The target was a BMC domain-containing protein from Lysinibacillus.

Target sequence: MTKSIGIVETRGLAISIQIADAMLKAAEIRLLRQETIDLALVTITIEGDVEAIREAIAIGTRIAKAANQWVASTTILRPDDTLTALVEEIAIKP

Starting nanobody sequence: EVQLVESGGGVVQPGGSLRLSCVASRITSSMDVMAWYRQTPGNQRDWLATILKTGGTFYADSVKGRFTVSRDNAKNTVYLQMNSLRPEDTALYYCRDLSTDYWGQGTLVTVSS

Folding the sequences together gives this model.
């Protein structure tokens, strides 16, 4: 069973911590990486089953948009062999 | 339907440089998560680099330090700067939108003396 990937990108570290906490509490997902860029931009990457990823991304997106700090949300619901190396880079390297 | 168009391929000598471009044909395309791949005949497409909307990047070990992915959101364009090119970098290079799973047509890079 191939795990799905979710990515939420926000402005602001504080909101990203709130988002990560909300997603972890609401769905069976694993936080792969939370990375800050230029002190202001944050990327949160999660892994889980398709429905868990859909639920988590919806929640994270809603929180970010309500705060007017949303940049992008992306789901990769059925990653195939062409994404294995990318997923490994996300999970292994800080 | 989003159409991705790669350009910038060509013939270069070993040690040379090339910059590839990938532009979305529709202005409404977000290009949120974009990746570069390459393919040699008879093989699967190999992932090289990914760039996020915020500018975060990831690289395959085989190209770290030599290739740089970047983006210009105003131009709806993603770039791959390839330095220190080697004959084994000869391949058809594709861009891919990871959120929509669309691929470009590819642009050929040949590294040959």
């Amino acid at each position: 069973m191939t795990k799905s990937i979710g990515i939420v990108e926000t402005r602001g570290l504080a909101i990203s911590i709130q988002i990560a906490d909300a997603m972890l509490k609401a769905a069976e997902i694993r936080l792969l990486r939370q990375e800050t860029i230029d002190l202001a931009l944050v990327t949160i990457t999660i892994e889980g089953d398709v429905e868990a990823i859909r639920e988590a991304i919806a929640i994270g997106t809603r929180i970010a948009k309500a705060a007017n700090q949303w940049v992008a949300s992306t789901t990769i619901l059925r990653p195939d062999d062409t994404l294995t190396a990318l997923v490994e880079e996300i999970a292994i390297k800080p | 339907e989003v159409q991705l168009v790669e350009s910038g391929g060509g013939v270069v000598q070993p040690g040379g440089s090339l910059r590839l471009s990938c532009v979305a044909s529709r202005i409404t395309s977000s290009m949120d998560v974009m990746a570069w791949y390459r393919q040699t005949p008879g093989n699967q497409r190999d992932w090289l680099a990914t760039i996020l909307k915020t500018g975060g990047t990831f690289y395959a070990d085989s190209v770290k330090g030599r290739f740089t992915v970047s983006r210009d959101n105003a131009k709806n364009t993603v770039y791959l700067q390839m330095n220190s090119l080697r004959p084994e970098d000869t391949a058809l290079y594709y861009c891919r939108d990871l959120s929509t799973d669309y691929w470009g047509q590819g642009t050929l890079v040949t590294v040959s003396s």

All structures and binding effects described here were computed, and none was measured.

## Variant 1: R96K

The replacement R96K (numbering runs sequentially along each chain) changed a binder CDR3 arginine that hydrogen-bonded to target T82. Here R96K sharply lowered predicted binding relative to the starting design, which remained the reference, meaning the best design so far. The variant could not be placed reliably on the target. Lysine kept the positive charge, so arginine's reach or hydrogen-bonding geometry probably mattered.

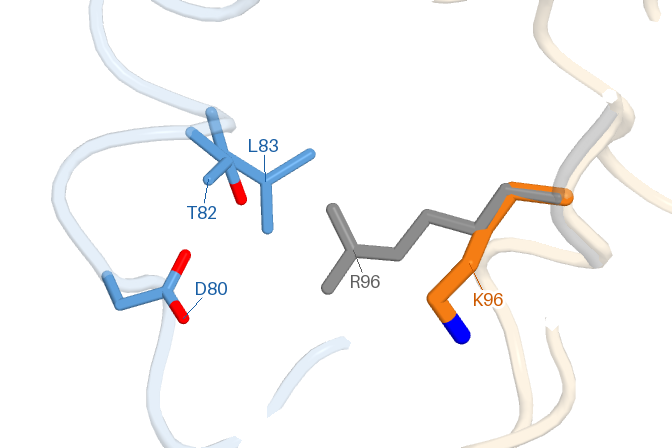
R96K is laid onto the reference pose, with the old side chain gray, the new one orange, and target D80, T82 and L83 blue. Each close-up shows one of several predicted models, with close polar atoms joined by dashes; the description keeps to bonds found in a majority of the models.

## Variant 2: F58L

F58L replaced a binder CDR2 ring that lay against target R33, L86, E89 and I90. The binder bearing F58L was predicted to fall far short of the reference. Its position on the target was uncertain. Leucine, although hydrophobic, may have been too small to span this patch.

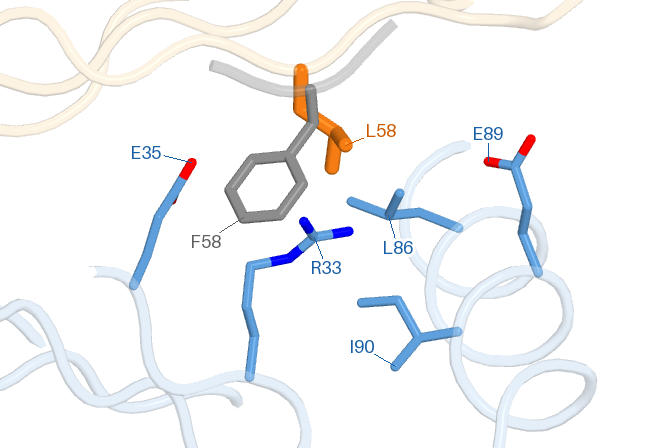
F58L is shown with target R33, L86, E89 and I90.

## Variant 3: F58A

F58A cut the same ring, which reached from target strand residue R33 to the helix carrying L86, down to a methyl group. By prediction, F58A probably impaired binding severely. No dependable bound arrangement emerged, plausibly because alanine left most of that surface uncovered.

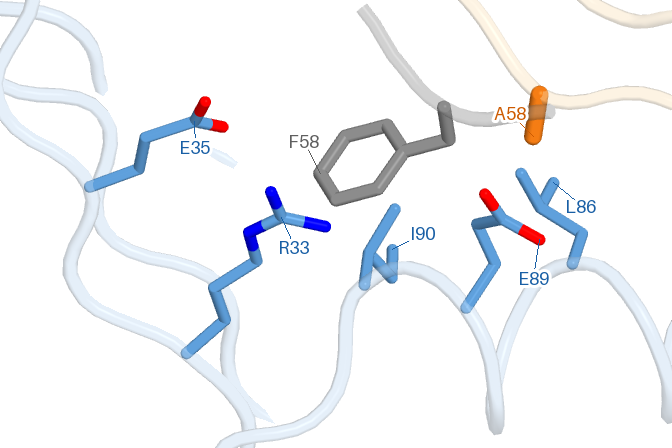
F58A is shown beside target R33, L86, E89 and I90.

## Variant 4: D32R

D32R reversed the charge of a binder CDR1 residue that rested against target A72. Here D32R greatly weakened modelled binding. The new contacts could not be assigned. Arginine may have been too long for the site, but the old contact alone did not explain the loss.

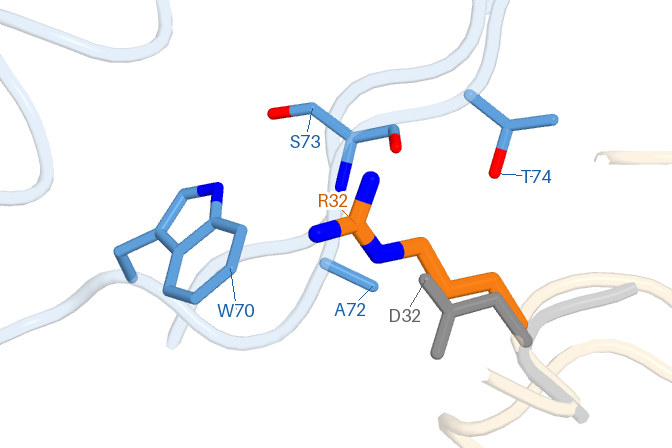
D32R is laid onto the reference pose near target W70, A72, S73 and T74.

## Variant 5: F58I

F58I put a branched aliphatic side chain where the binder's ring met target R33, L86, E89 and I90. The binder bearing F58I did far worse than the reference in the predictions. Its docking was unresolved. As with leucine, hydrophobicity seemed a poor substitute for a broad, flat ring.

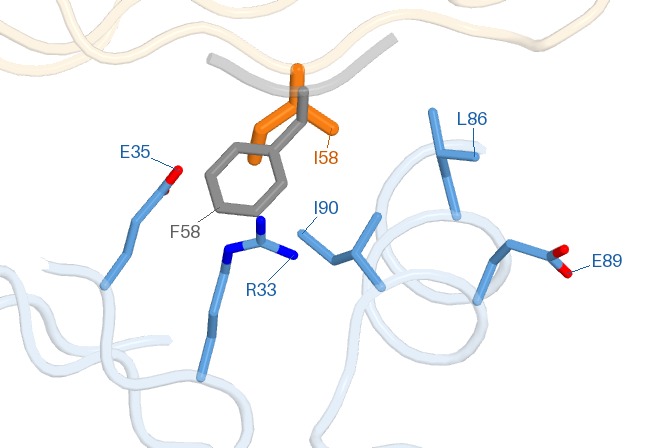
F58I is shown with target R33, L86, E89 and I90.

## Variant 6: R96L

R96L exchanged the binder's hydrogen-bonding partner of target T82 for a nonpolar residue. R96L was predicted to impair binding heavily. No trustworthy complex resulted. Leucine's side chain could neither reach as far as arginine's nor donate a hydrogen bond, and either shortcoming could have contributed.

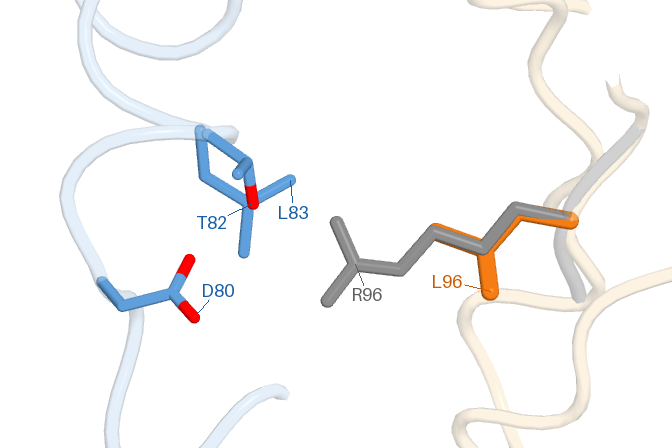
R96L is overlaid on the reference pose beside target D80, T82 and L83.

## Variant 7: F58D

F58D placed a short acid where the binder's phenylalanine touched target R33, L86, E89 and I90. Here F58D lowered computed binding steeply. The binder had no well-defined placement. Losing the ring was probably enough, though a negative charge near target E89 may have added a penalty.

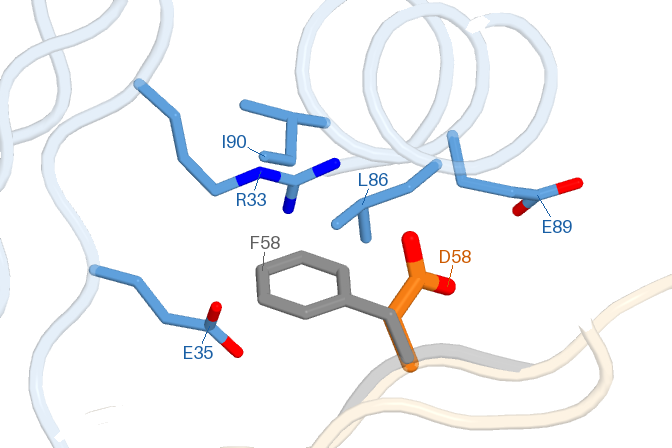
F58D is laid onto the reference pose among target R33, E35, L86, E89 and I90.

## Variant 8: L98F

L98F enlarged a binder CDR3 residue nestled against target I76 and L83. The binder bearing L98F was predicted to underperform the reference by a wide margin. Its contacts were too uncertain to describe. The hydrophobic site may have had room for leucine but not for a rigid ring.

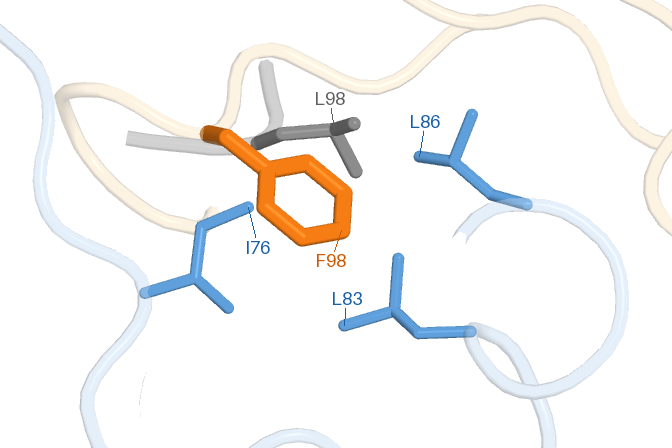
L98F is overlaid on the reference pose near target I76, L83 and L86.

## Variant 9: K53F

K53F changed a binder CDR2 lysine that lay on target V71 and A72 and made a backbone hydrogen bond to target E9. In the predictions K53F improved binding, and this variant became the reference.

F53 still covered V71 and A72, although the backbone bond was absent from this model. Elsewhere, binder R96 gained a salt bridge to target D80, binder D101 came near that same negative charge, and binder Y37 traded its hydrogen bond to the backbone of target T82 for one to the side chain. An uncharged, hydrophobic residue probably suited valine and alanine better than lysine had, though the distant adjustments may also have helped.

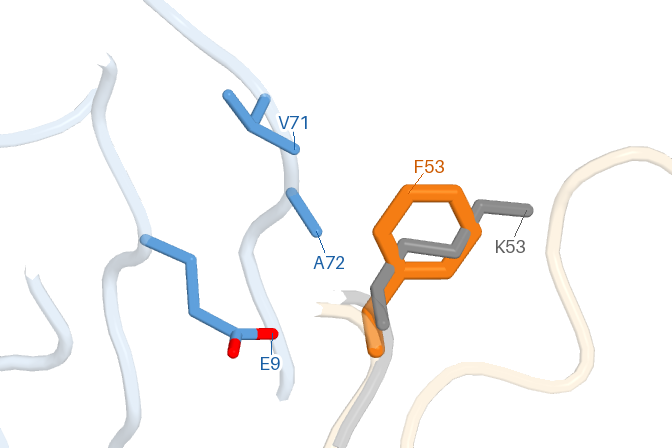
K53F is shown with target E9, V71 and A72.

## Variant 10: R96S

With K53F carried forward, R96S shortened the binder residue that now engaged both target D80 and T82. Here R96S reduced predicted binding drastically. No reliable complex was found. Serine could form hydrogen bonds, but it lacked the charge for D80 and was probably too short to reach T82.

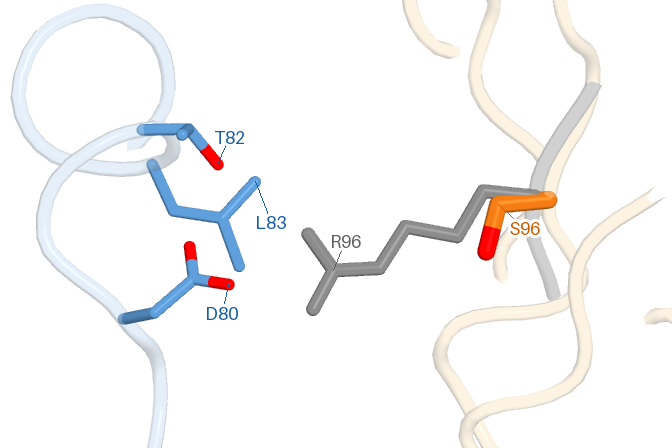
R96S is laid onto the reference pose beside target D80, T82 and L83.

## Variant 11: F53M

F53M swapped the binder's ring over target V71 and A72 for a flexible nonpolar chain. The binder bearing F53M was predicted to perform much like the reference, so F53 stayed. M53 touched both residues and showed the backbone hydrogen bond to target E9. This position seemed to reward hydrophobic character without requiring a ring.

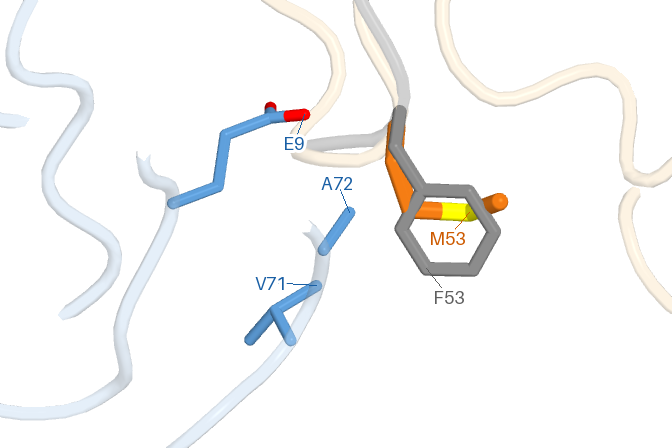
F53M is shown beside target E9, V71 and A72.

## Variant 12: L52R

L52R introduced a long, charged side chain at a binder CDR2 position touching target T43. According to the computation, L52R probably impaired binding severely. The bound orientation was unclear. Although target E9 offered an opposite charge nearby, arginine may not have fitted against the strands.

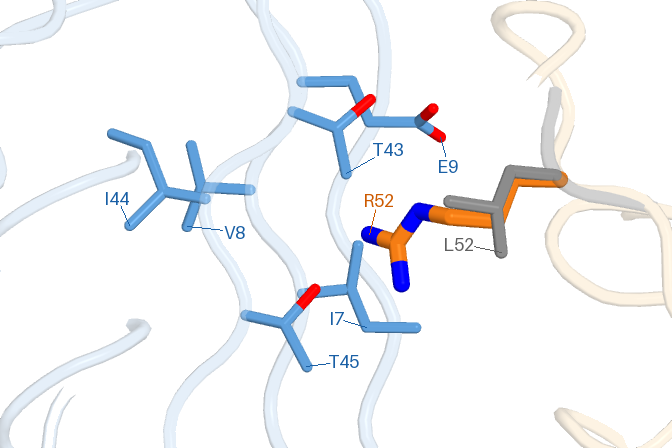
L52R is overlaid on the reference pose near target I7, E9, T43 and T45.

## Variant 13: T50Y

T50Y replaced a small binder CDR2 residue in contact with target L86. Here T50Y caused a large drop in predicted binding. The variant could not be docked convincingly. Tyrosine's bulk may have crowded the target helix against which binder W47 and F58 also rested.

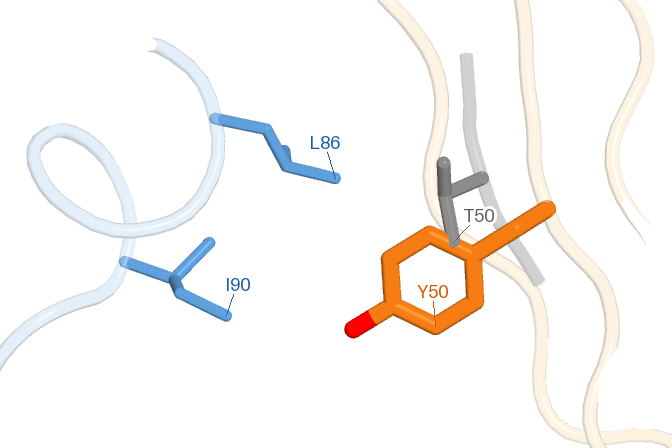
T50Y is shown with target L86 and I90.

## Variant 14: R96A

R96A removed the binder group that formed a salt bridge with target D80 and a hydrogen bond with target T82. The binder bearing R96A fell far below the reference in modelled binding. Its placement was unresolved. Alanine could make neither interaction, and together with lysine, leucine and serine it suggested a specific need for arginine.

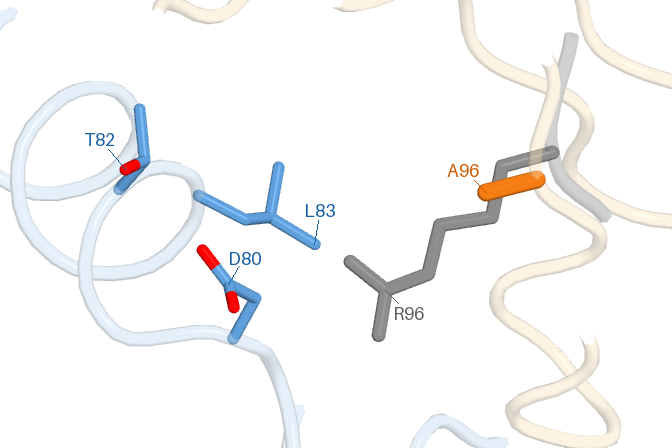
R96A is shown beside target D80, T82 and L83.

## Variant 15: G56R

G56R added a long, basic side chain where a binder CDR2 glycine only grazed target I37. G56R was predicted to improve binding, and it joined K53F in the new reference.

R56 lay against target E35 and I37 and formed a salt bridge with E35, while binder L52 picked up contacts with target I7 and E9. The charge pairing and added packing apparently outweighed any repulsion from nearby target R33.

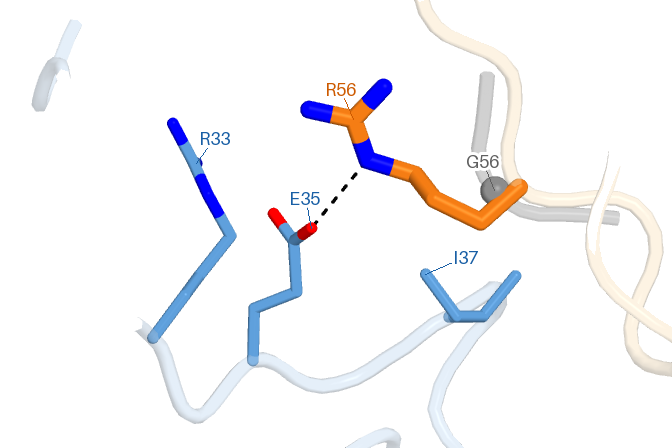
G56R is shown with target R33, E35 and I37.

## Variant 16: F58I

F58I was made again, now alongside binder F53 and R56, where the ring still touched target R33, L86, E89 and I90. Here F58I lowered expected binding sharply. No credible bound structure emerged, suggesting that the neighbouring salt bridge had not made the ring dispensable.

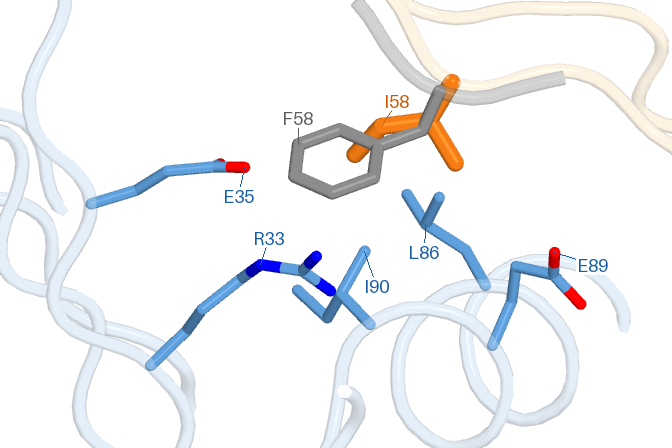
F58I is shown among target R33, E35, L86, E89 and I90.

## Variant 17: L52Y

L52Y put an aromatic residue where the binder's leucine contacted target I7, E9 and T43. The binder bearing L52Y was computed to trail the reference by far. Its new contacts could not be established. Tyrosine and arginine were both larger and more polar than leucine, so the site probably favored a compact nonpolar group.

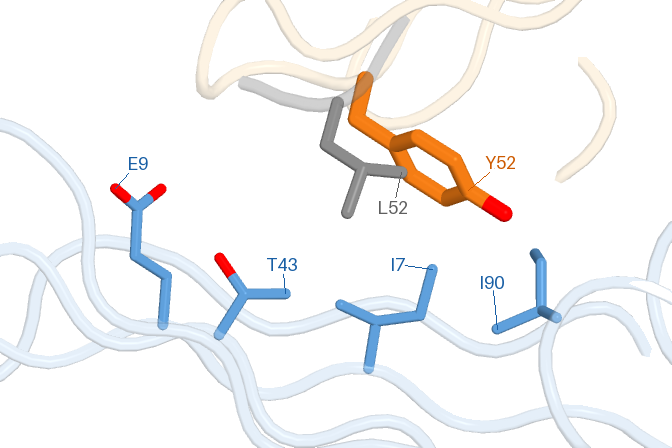
L52Y is shown with target I7, E9, T43 and I90.

## Variant 18: Y59R

Y59R changed a binder CDR2 tyrosine that only brushed target E89. By prediction, Y59R probably made little difference to binding, and it was not kept. R59 remained on the fringe of E89 and formed no salt bridge, which likely explained why the complementary charge brought no gain.

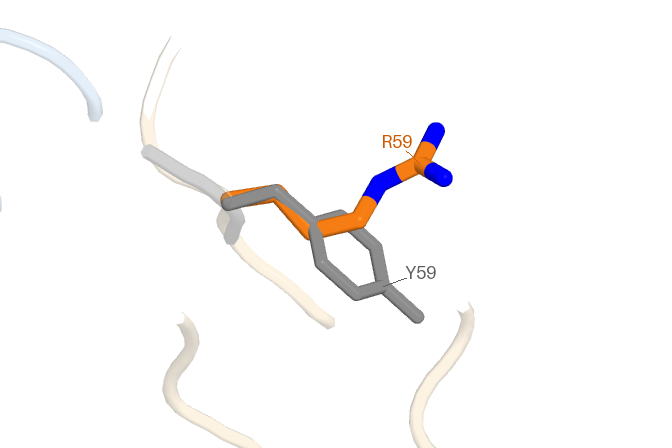
Y59R is shown with no target residue close enough to be drawn.

## The resulting design

The best design carried K53F+G56R. Its predicted binding was far better than that of the starting nanobody, and its interface was modelled with moderate confidence.

Final sequence: EVQLVESGGGVVQPGGSLRLSCVASRITSSMDVMAWYRQTPGNQRDWLATILFTGRTFYADSVKGRFTVSRDNAKNTVYLQMNSLRPEDTALYYCRDLSTDYWGQGTLVTVSS

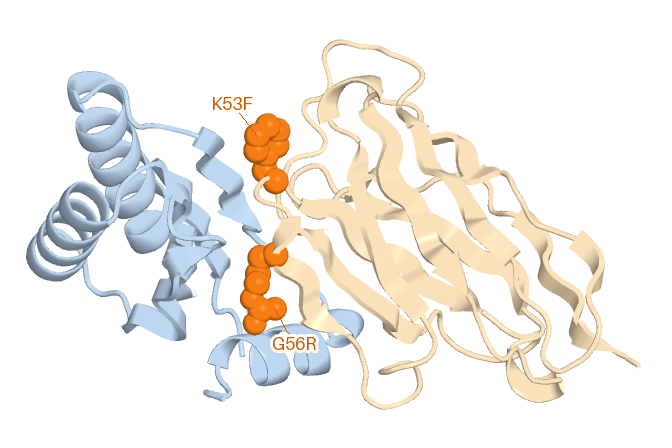
The whole complex is shown with the target pale blue, the binder pale orange, and the K53F+G56R side chains as orange spheres.

The predictions favored a binder that covered the target's strands and adjoining helix with closely fitted side chains. At binder position 58 they preferred phenylalanine, spanning target R33, L86, E89 and I90. At position 96 they preferred arginine, paired with target D80 and T82. Gains came from a hydrophobic residue at 53, phenylalanine or methionine, over target V71 and A72, and from arginine at 56 beside target E35 and I37.

Other modelled contacts went untested. Binder T54 hydrogen-bonded to target E9 and T43. In the binder's framework, Y37 bonded to target T82, W47 lay along the target helix, and K64 paired with target E89.

The predictions argued against aliphatic or acidic replacements for binder F58, and against every replacement tried for R96, even lysine. They also favored keeping binder D32, T50, L52 and L98, since each larger side chain tried at those positions carried a heavy predicted cost.